User: A tyrosine sits on a loop at this target's binding site, near a strand surface that carries more aromatic rings and several acidic side chains. The target is a YbjN domain-containing protein from Acidithiobacillaceae, possibly just one domain of it.

Target: MNHVEVVEKLFMELEWEAKMLPDYPVMTCALQVPNGTLDIFCHVHADRERILFYLRPQNLDITANKRLAVAEFVTRANYGLSLGNFELDMEDGEINFKTILQAPEAVLSTALLRPYLLLGVETINHYLPGLDKVLAGQETPAAAIKALETGTAVH

Starting 68-residue minibinder: SREERVKAIVRRAASYLKEGDAKKAKEYIRSLDLTEEILEDIKVRIRGVLMYLKRLGIANIKIREVFE

Here is the predicted structure of the unmutated complex.
Amino acid sequence: MNHVEVVEKLFMELEWEAKMLPDYPVMTCALQVPNGTLDIFCHVHADRERILFYLRPQNLDITANKRLAVAEFVTRANYGLSLGNFELDMEDGEINFKTILQAPEAVLSTALLRPYLLLGVETINHYLPGLDKVLAGQETPAAAIKALETGTAVH
Amino acid sequence: SREERVKAIVRRAASYLKEGDAKKAKEYIRSLDLTEEILEDIKVRIRGVLMYLKRLGIANIKIREVFE
């Protein structure tokens, strides 16, 4: 199976309602998780043998006055992650959790790809309560991360 | 089919978005008087278009500029 076909099969196996974009190598999906609603985007770069997952809290852009606090939050969250990372665009407040797999068609399978999506979902869900507290001004970034990481490890 | 109708709407809206014309995309979608269900399907797909266009450096349009 080519890269697109493996991604399509993965979403089908998970029974998630994913949509292929016309004329774009992108699948989109909305997913309910315990701590919010996620938008999931899968970008397929077949010429580079690369698949990217972007996961973000639905309808959230970080306002300019919160970007430095969120930048510290995601920097602290990223340190020590074994797979994937948060991204924050300091110009417009877009926030994502990103995972990347690069693999040839000969070895690509849904079993290989699945942890890159599911660990990403688990990780962003784990950090969402801390992100929400930082956005609400209820916790400093350092305190929010400390609370999340002394409880349950996602690394 | 419904899927083909949705794909055609997204393709045309995306053509305006590639030109940076969020207002045209918004006016086009509003002109179709879509059901809530179809509109939500289109919104999900347009989020994907907008993200992809931003990653390519073609446009940086926010979802609210199209649907609000």
């Amino acid at each position: 199976m080519n890269h697109v076909e493996v991604v399509e099969k993965l979403f089908m196996e998970l029974e998630w309602e994913a949509k292929m974009l016309p004329d774009y190598p992108v699948m989109t999906c909305a997913l309910q998780v315990p701590n919010g609603t996620l938008d999931i985007f899968c970008h397929v770069h077949a010429d580079r043998e690369r698949i990217l997952f972007y996961l973000r809290p639905q309808n959230l852009d970080i306002t300019a006055n919160k970007r430095l606090a969120v930048a510290e939050f995601v920097t602290r969250a990223n340190y020590g992650l074994s797979l994937g990372n948060f991204e924050l665009d300091m110009e417009d407040g877009e926030i994502n959790f990103k995972t990347i797999l690069q693999a040839p068609e000969a070895v690509l399978s849904t079993a290989l790809l699945r942890p890159y999506l599911l660990l990403g979902v688990e990780t962003i869900n784990h950090y969402l309560p801390g992100l929400d507290k930082v956005l609400a001004g209820q916790e400093t970034p350092a305190a929010a991360i400390k609370a999340l990481e002394t409880g349950t490890a996602v690394h | 089919s419904r899927e083909e109708r949705v794909k055609a709407i997204v393709r045309r809206a995306a053509s305006y978005l590639k030109e940076g014309d969020a207002k045209k995309a918004k006016e086009y979608i509003r002109s179709l008087d879509l059901t809530e269900e179809i509109l939500e399907d289109i919104k999900v797909r347009i989020r994907g278009v907008l993200m992809y266009l931003k990653r390519l450096g073609i446009a940086n349009i926010k979802i609210r500029e199209v649907f609000e």

How do they meet?

Advisor: The structures and every effect on binding here are computed, not measured. That tyrosine is the target's Y24, and binder helix 1 lies along its loop, from P22 to Y24. Helix 3 crosses the target's strands around T28, F41 and Y54, while binder lysines reach the target's D61, D89, D92 and E94. Each step edits the incumbent, the leading design at that point.

User: What is the verdict on G48F: a help, a hindrance or neither?

Advisor: A large predicted hindrance. The binder's G48, in helix 3, only grazes the target's L21, T28 and F41. Phenylalanine presses against these and the target's D39, but the binder's R45, R47 and M51 each lose a contact. The helix probably lies too close here to admit a ring. The starting design remains the incumbent.

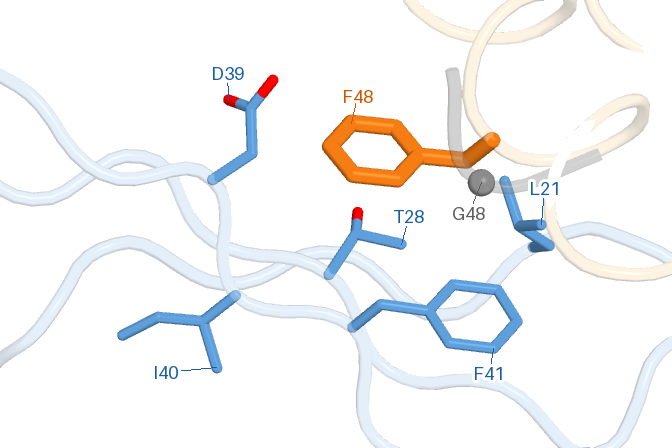
G48F near target L21, T28, D39 and F41, with the old side chain gray, the new one orange and target residues blue. Throughout, dashed lines are the polar contacts of just the one model drawn; the text goes by what most predictions agree on, which may be fewer bonds.

User: Does R45Y weaken or strengthen the association?

Advisor: It strengthens it, in the prediction. The binder's R45, in helix 3, hydrogen-bonds to the backbone of target M20 but puts a positive charge beside target K19. Tyrosine gives up that bond and lies against the target's K19, L21 and P22. Trading repulsion for a ring against nonpolar surface likely explains the gain. R45Y joins the incumbent.

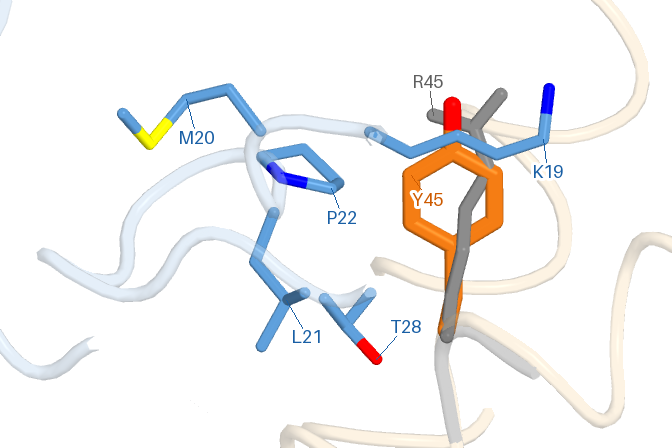
R45Y beside target K19, M20, L21 and P22.

User: Tell me plainly whether Y45R with Y52F helps or harms.

Advisor: The pair harms predicted binding. Arginine returns to its position beside the target's like-charged K19, and the contact with target P22 goes. Binder F52, further along helix 3, keeps the tyrosine's partners, target Y24, P25, V26 and H43. Given the previous step, the reversal is the likelier cause. Neither edit is kept.

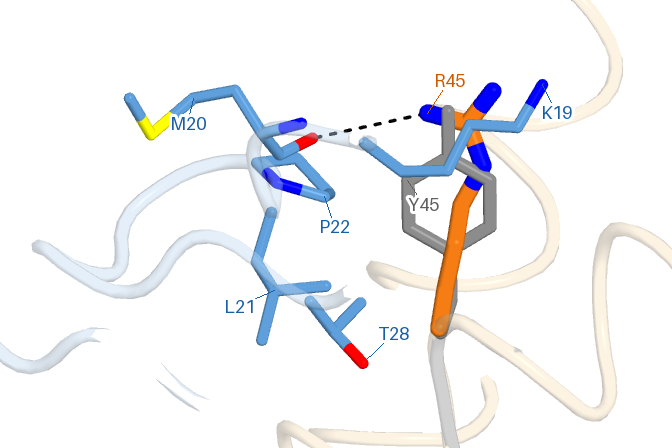
Y45R beside target K19, M20, L21 and P22.

User: True or false: compared with the incumbent, K7F with V44H changes binding very little.

Advisor: False; modelled binding deteriorates. In helix 1, F7 touches target P22 just as lysine does. In helix 3, V44 only brushes the target, whereas histidine hydrogen-bonds to target T28 and reaches D39 and F41. The binder's R47 loses its salt bridge to target D39 and approaches the target's positive R56. That rearrangement may be costly, but neither edit is isolated, and both are dropped.

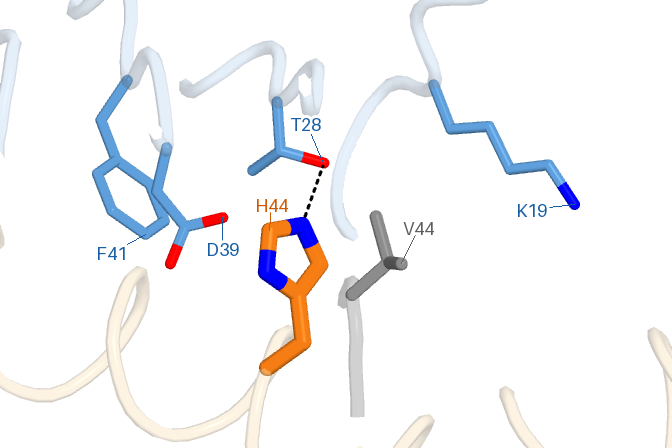
V44H among target K19, T28, D39 and F41.

User: Might V49F be expected to bind more poorly?

Advisor: No; predicted binding is similar. Valine and phenylalanine at this helix 3 position both rest against the target's L21 and Y24. The ring finds no new partner, and some contacts elsewhere lapse, including binder R47's bridge to target D39. The incumbent keeps valine.

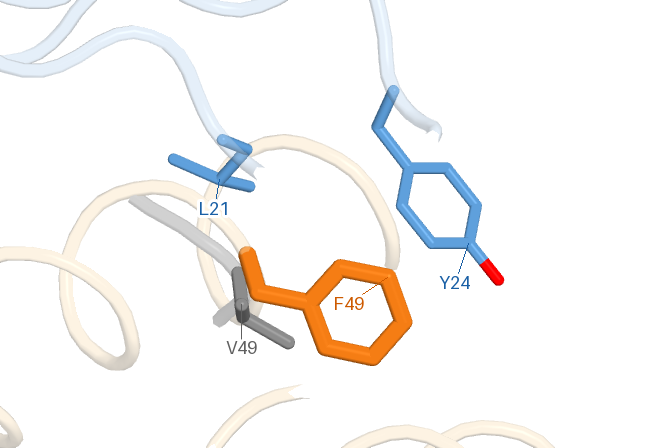
V49F next to target L21 and Y24.

User: By your best estimate, does G48D strengthen, weaken or preserve binding?

Advisor: It weakens it greatly, by this estimate. Aspartate pushes against the target's L21, T28 and F41, which glycine only skims, and the binder loses salt bridges from E3 and R47. Burying a charge is usually expensive, but since phenylalanine also fares badly, lack of room is the likely shared cause. G48 stays.

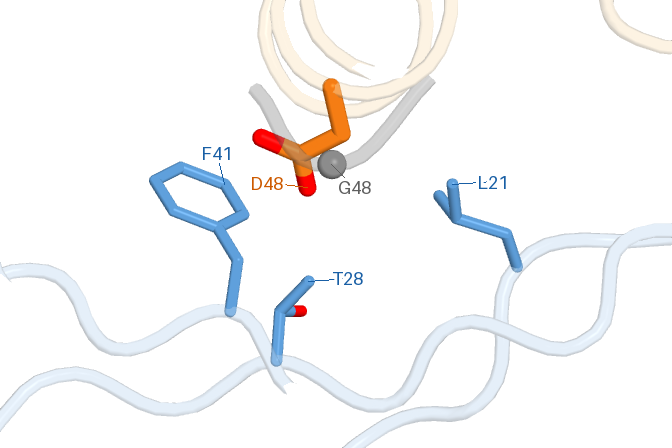
G48D facing target L21, T28 and F41.

User: Is A14M with M51F a help, a hindrance or neither?

Advisor: A predicted help. In helix 1, M14 meets target Y24 as alanine does, with a longer side chain. In helix 3, F51 takes over methionine's place against the target's V26, F41 and Y54. Binder L53 also reaches target Y24. Fuller coverage of these aromatic surfaces is a plausible reason, though the credit cannot be divided. Both edits enter the incumbent.

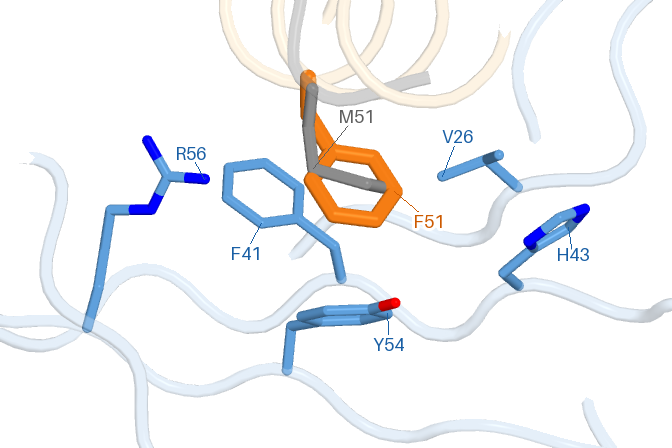
M51F among target V26, F41, H43 and Y54.

User: Does E3V weaken or strengthen the association?

Advisor: Neither, as modelled. The binder's E3, early in helix 1, forms a salt bridge with target K19, while valine makes no lasting contact. The binder's D41 pairs with that lysine instead, which may compensate. The incumbent is unchanged.

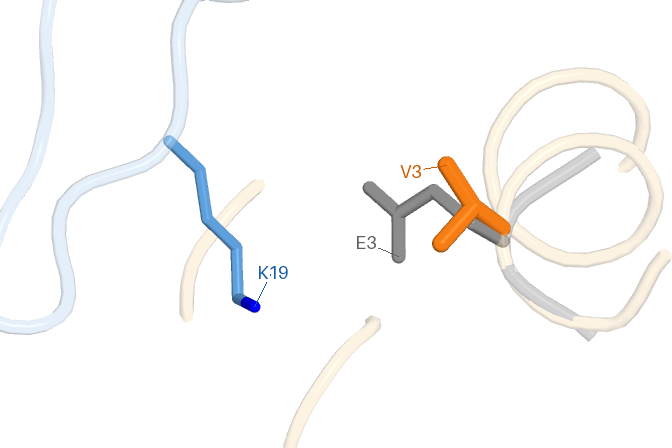
E3V and target K19.

User: Plainly, does R47K with N60E help or harm?

Advisor: Neither, really, in the prediction. Lysine in helix 3 keeps arginine's bridge to target D39 and its contact with F41, but no longer reaches Q58. In the following binder loop, N60's hydrogen bond to target D92 gives way to a glutamate near that same acid. This looks unfavorable, and the contacts do not explain why the pair is tolerated. Neither is carried forward.

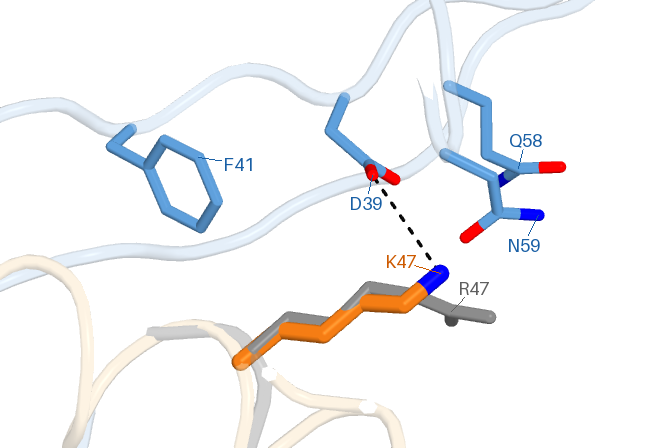
R47K near target D39, F41 and Q58.

User: True or false: V44A with Y52L changes binding very little.

Advisor: False; computed binding improves. Both edits shrink helix 3 side chains. A44 still touches target K19, although valine's backbone hydrogen bond to T28 is gone. L52 keeps the target's Y24 and V26 and releases P25 and H43. Elsewhere, binder K18 gains a hydrogen bond to target Y24, and binder D41 bridges to target K19. Perhaps the smaller residues let the helices settle better, but neither is tested alone. The incumbent takes both.

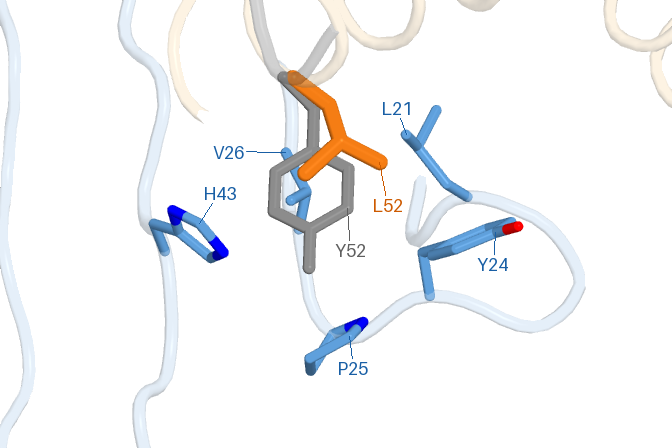
Y52L beside target Y24, P25, V26 and H43.

User: Might F51N be expected to bind more poorly?

Advisor: No; the prediction is for similar binding. The binder's F51 lies against target V26, F41, H43 and Y54. Asparagine retains F41 and hydrogen-bonds to H43, which the binder's L52 and R55 now touch too. These gains may offset the lost packing, so a ring seems optional here. The incumbent retains F51.

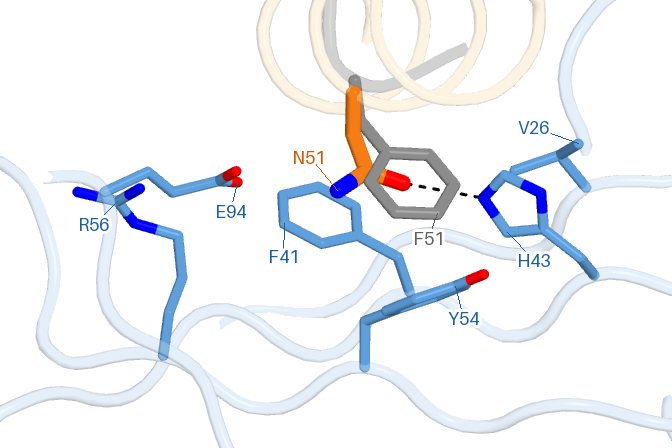
F51N among target V26, F41, H43 and Y54.

User: What is your estimate for R11V with K54M: stronger, weaker or preserved?

Advisor: Weaker, by this estimate. In helix 1, V11 keeps target P22 but loses arginine's salt bridge to D23. In helix 3, M54 still touches target E94 but cannot reproduce lysine's bridges to D89, D92 and E94. Leaving these acids without their partners probably hurts, though each edit's share is unknown. Both are discarded.

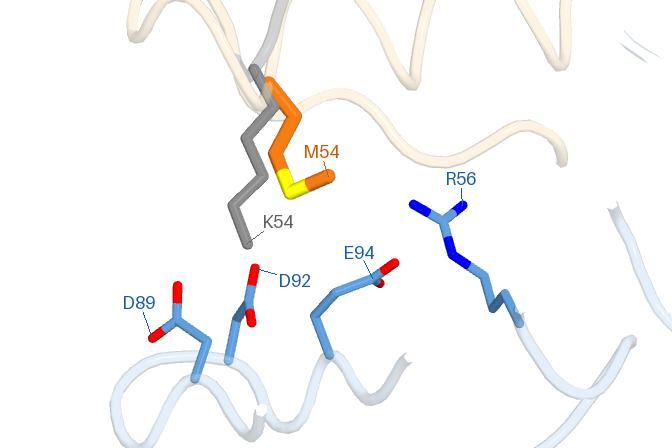
K54M facing target D89, D92 and E94.

User: What is the verdict on D41L with K62R?

Advisor: Neither help nor hindrance is predicted. In helix 3, the binder's D41 bridges to target K19, which leucine hardly reaches. In the binder loop, R62 preserves lysine's bridges to target D61 and D92 and adds a hydrogen bond to the D92 backbone. The effects may cancel, or both may be small. The incumbent stands.

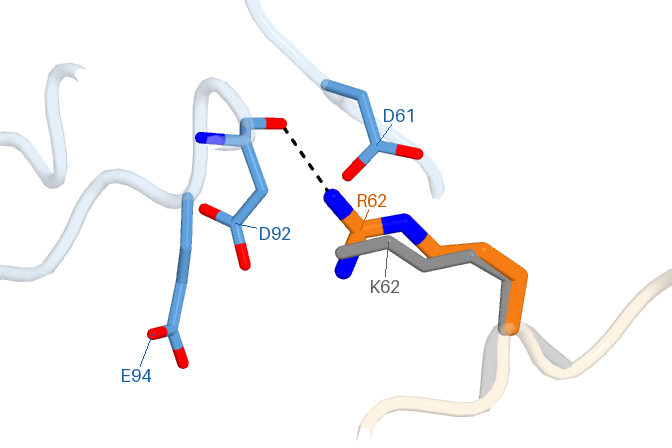
K62R near target D61, D92 and E94.

User: Does K7E weaken or strengthen the association?

Advisor: It does neither, in the model. Lysine and glutamate in helix 1 both lean on target P22. Proline is uncharged, so this contact presumably uses the side chain's carbon stem and tolerates either charge. K7 stays.

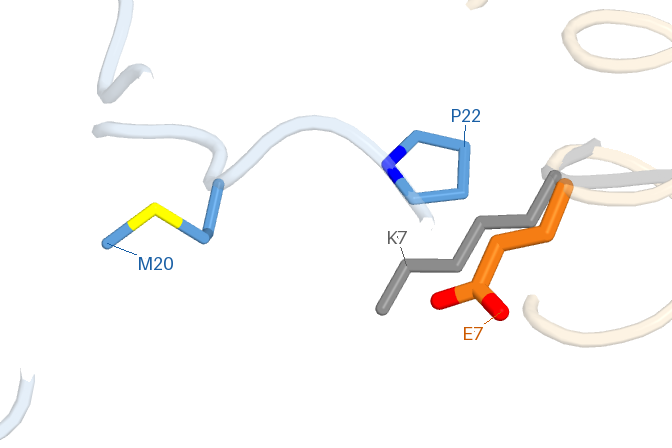
K7E beside target M20 and P22.

User: Tell me plainly whether A44L helps or harms.

Advisor: Neither, really, as computed. Leucine extends alanine's contact with target K19 to T28 and C29, while binder E3 replaces D41 as that lysine's salt-bridge partner. There is apparently room for a larger aliphatic group, so small size at 44 is unlikely to explain the earlier gain by itself. The incumbent keeps alanine.

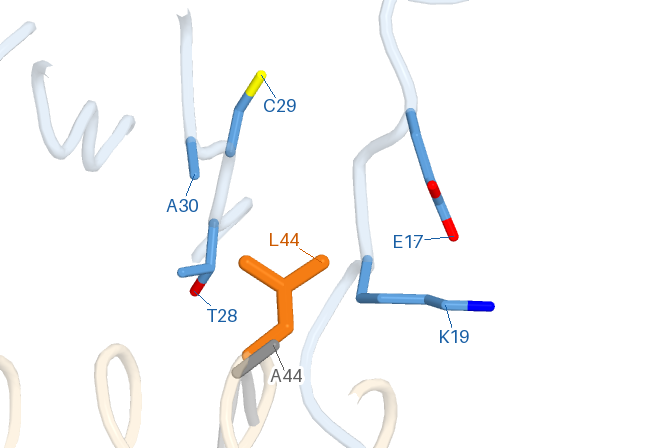
A44L near target K19, T28 and C29.

User: True or false: D41E with I63L changes binding very little.

Advisor: True, by the prediction. The binder's E41 maintains aspartate's salt bridge to target K19. In helix 4, leucine only grazes target N59, as isoleucine does. Both edits conserve the chemistry, and neither is adopted.

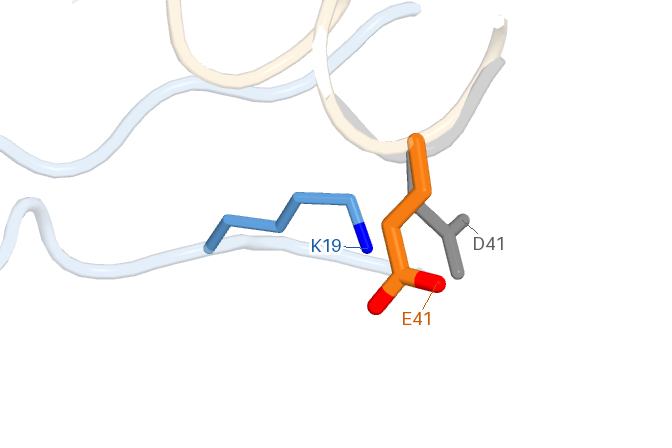
D41E and target K19.

User: Which design comes out best overall?

Advisor: The incumbent carrying A14M, V44A, R45Y, M51F and Y52L. Its predicted binding is far better than the starting design's, and its modelled interface is a confident one.

Final design: SREERVKAIVRRAMSYLKEGDAKKAKEYIRSLDLTEEILEDIKAYIRGVLFLLKRLGIANIKIREVFE

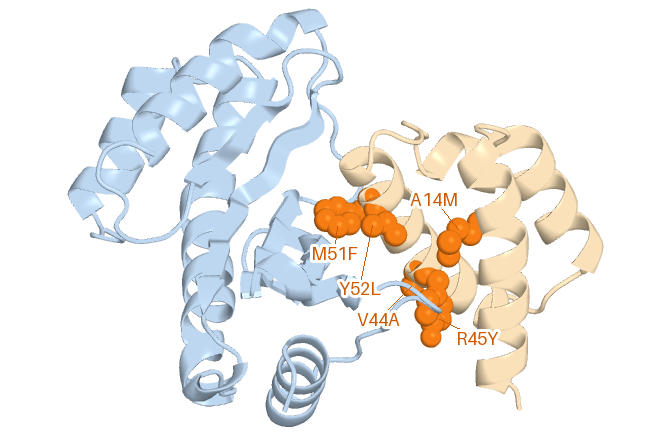
The whole final complex, with the target pale blue, the binder pale orange and side chains that differ from the start as orange spheres.

User: What does this target want from a binder?

Advisor: The predictions favor a closely seated helix 3, with glycine at binder position 48 over the target's L21, T28 and F41. At 45 they favor tyrosine over arginine against the target's K19, L21 and P22, the only gain traced to a single edit.

They also favor nonpolar coverage of the target's Y24, V26 and F41 by binder M14, F51 and L52, alongside A44. These arrive in pairs, so their individual value is uncertain, and asparagine at 51 or leucine at 44 does comparably well.

Positive side chains suit the target's acids: binder R11 for D23, K54 for D89, D92 and E94, and lysine or arginine at 62 for D61 and D92. Binder positions 3, 41 and 49 appear more forgiving.

The changes to avoid, on these predictions, are bulk or charge at 48, arginine at 45, K7F combined with V44H, and removing the charges at 11 and 54 together.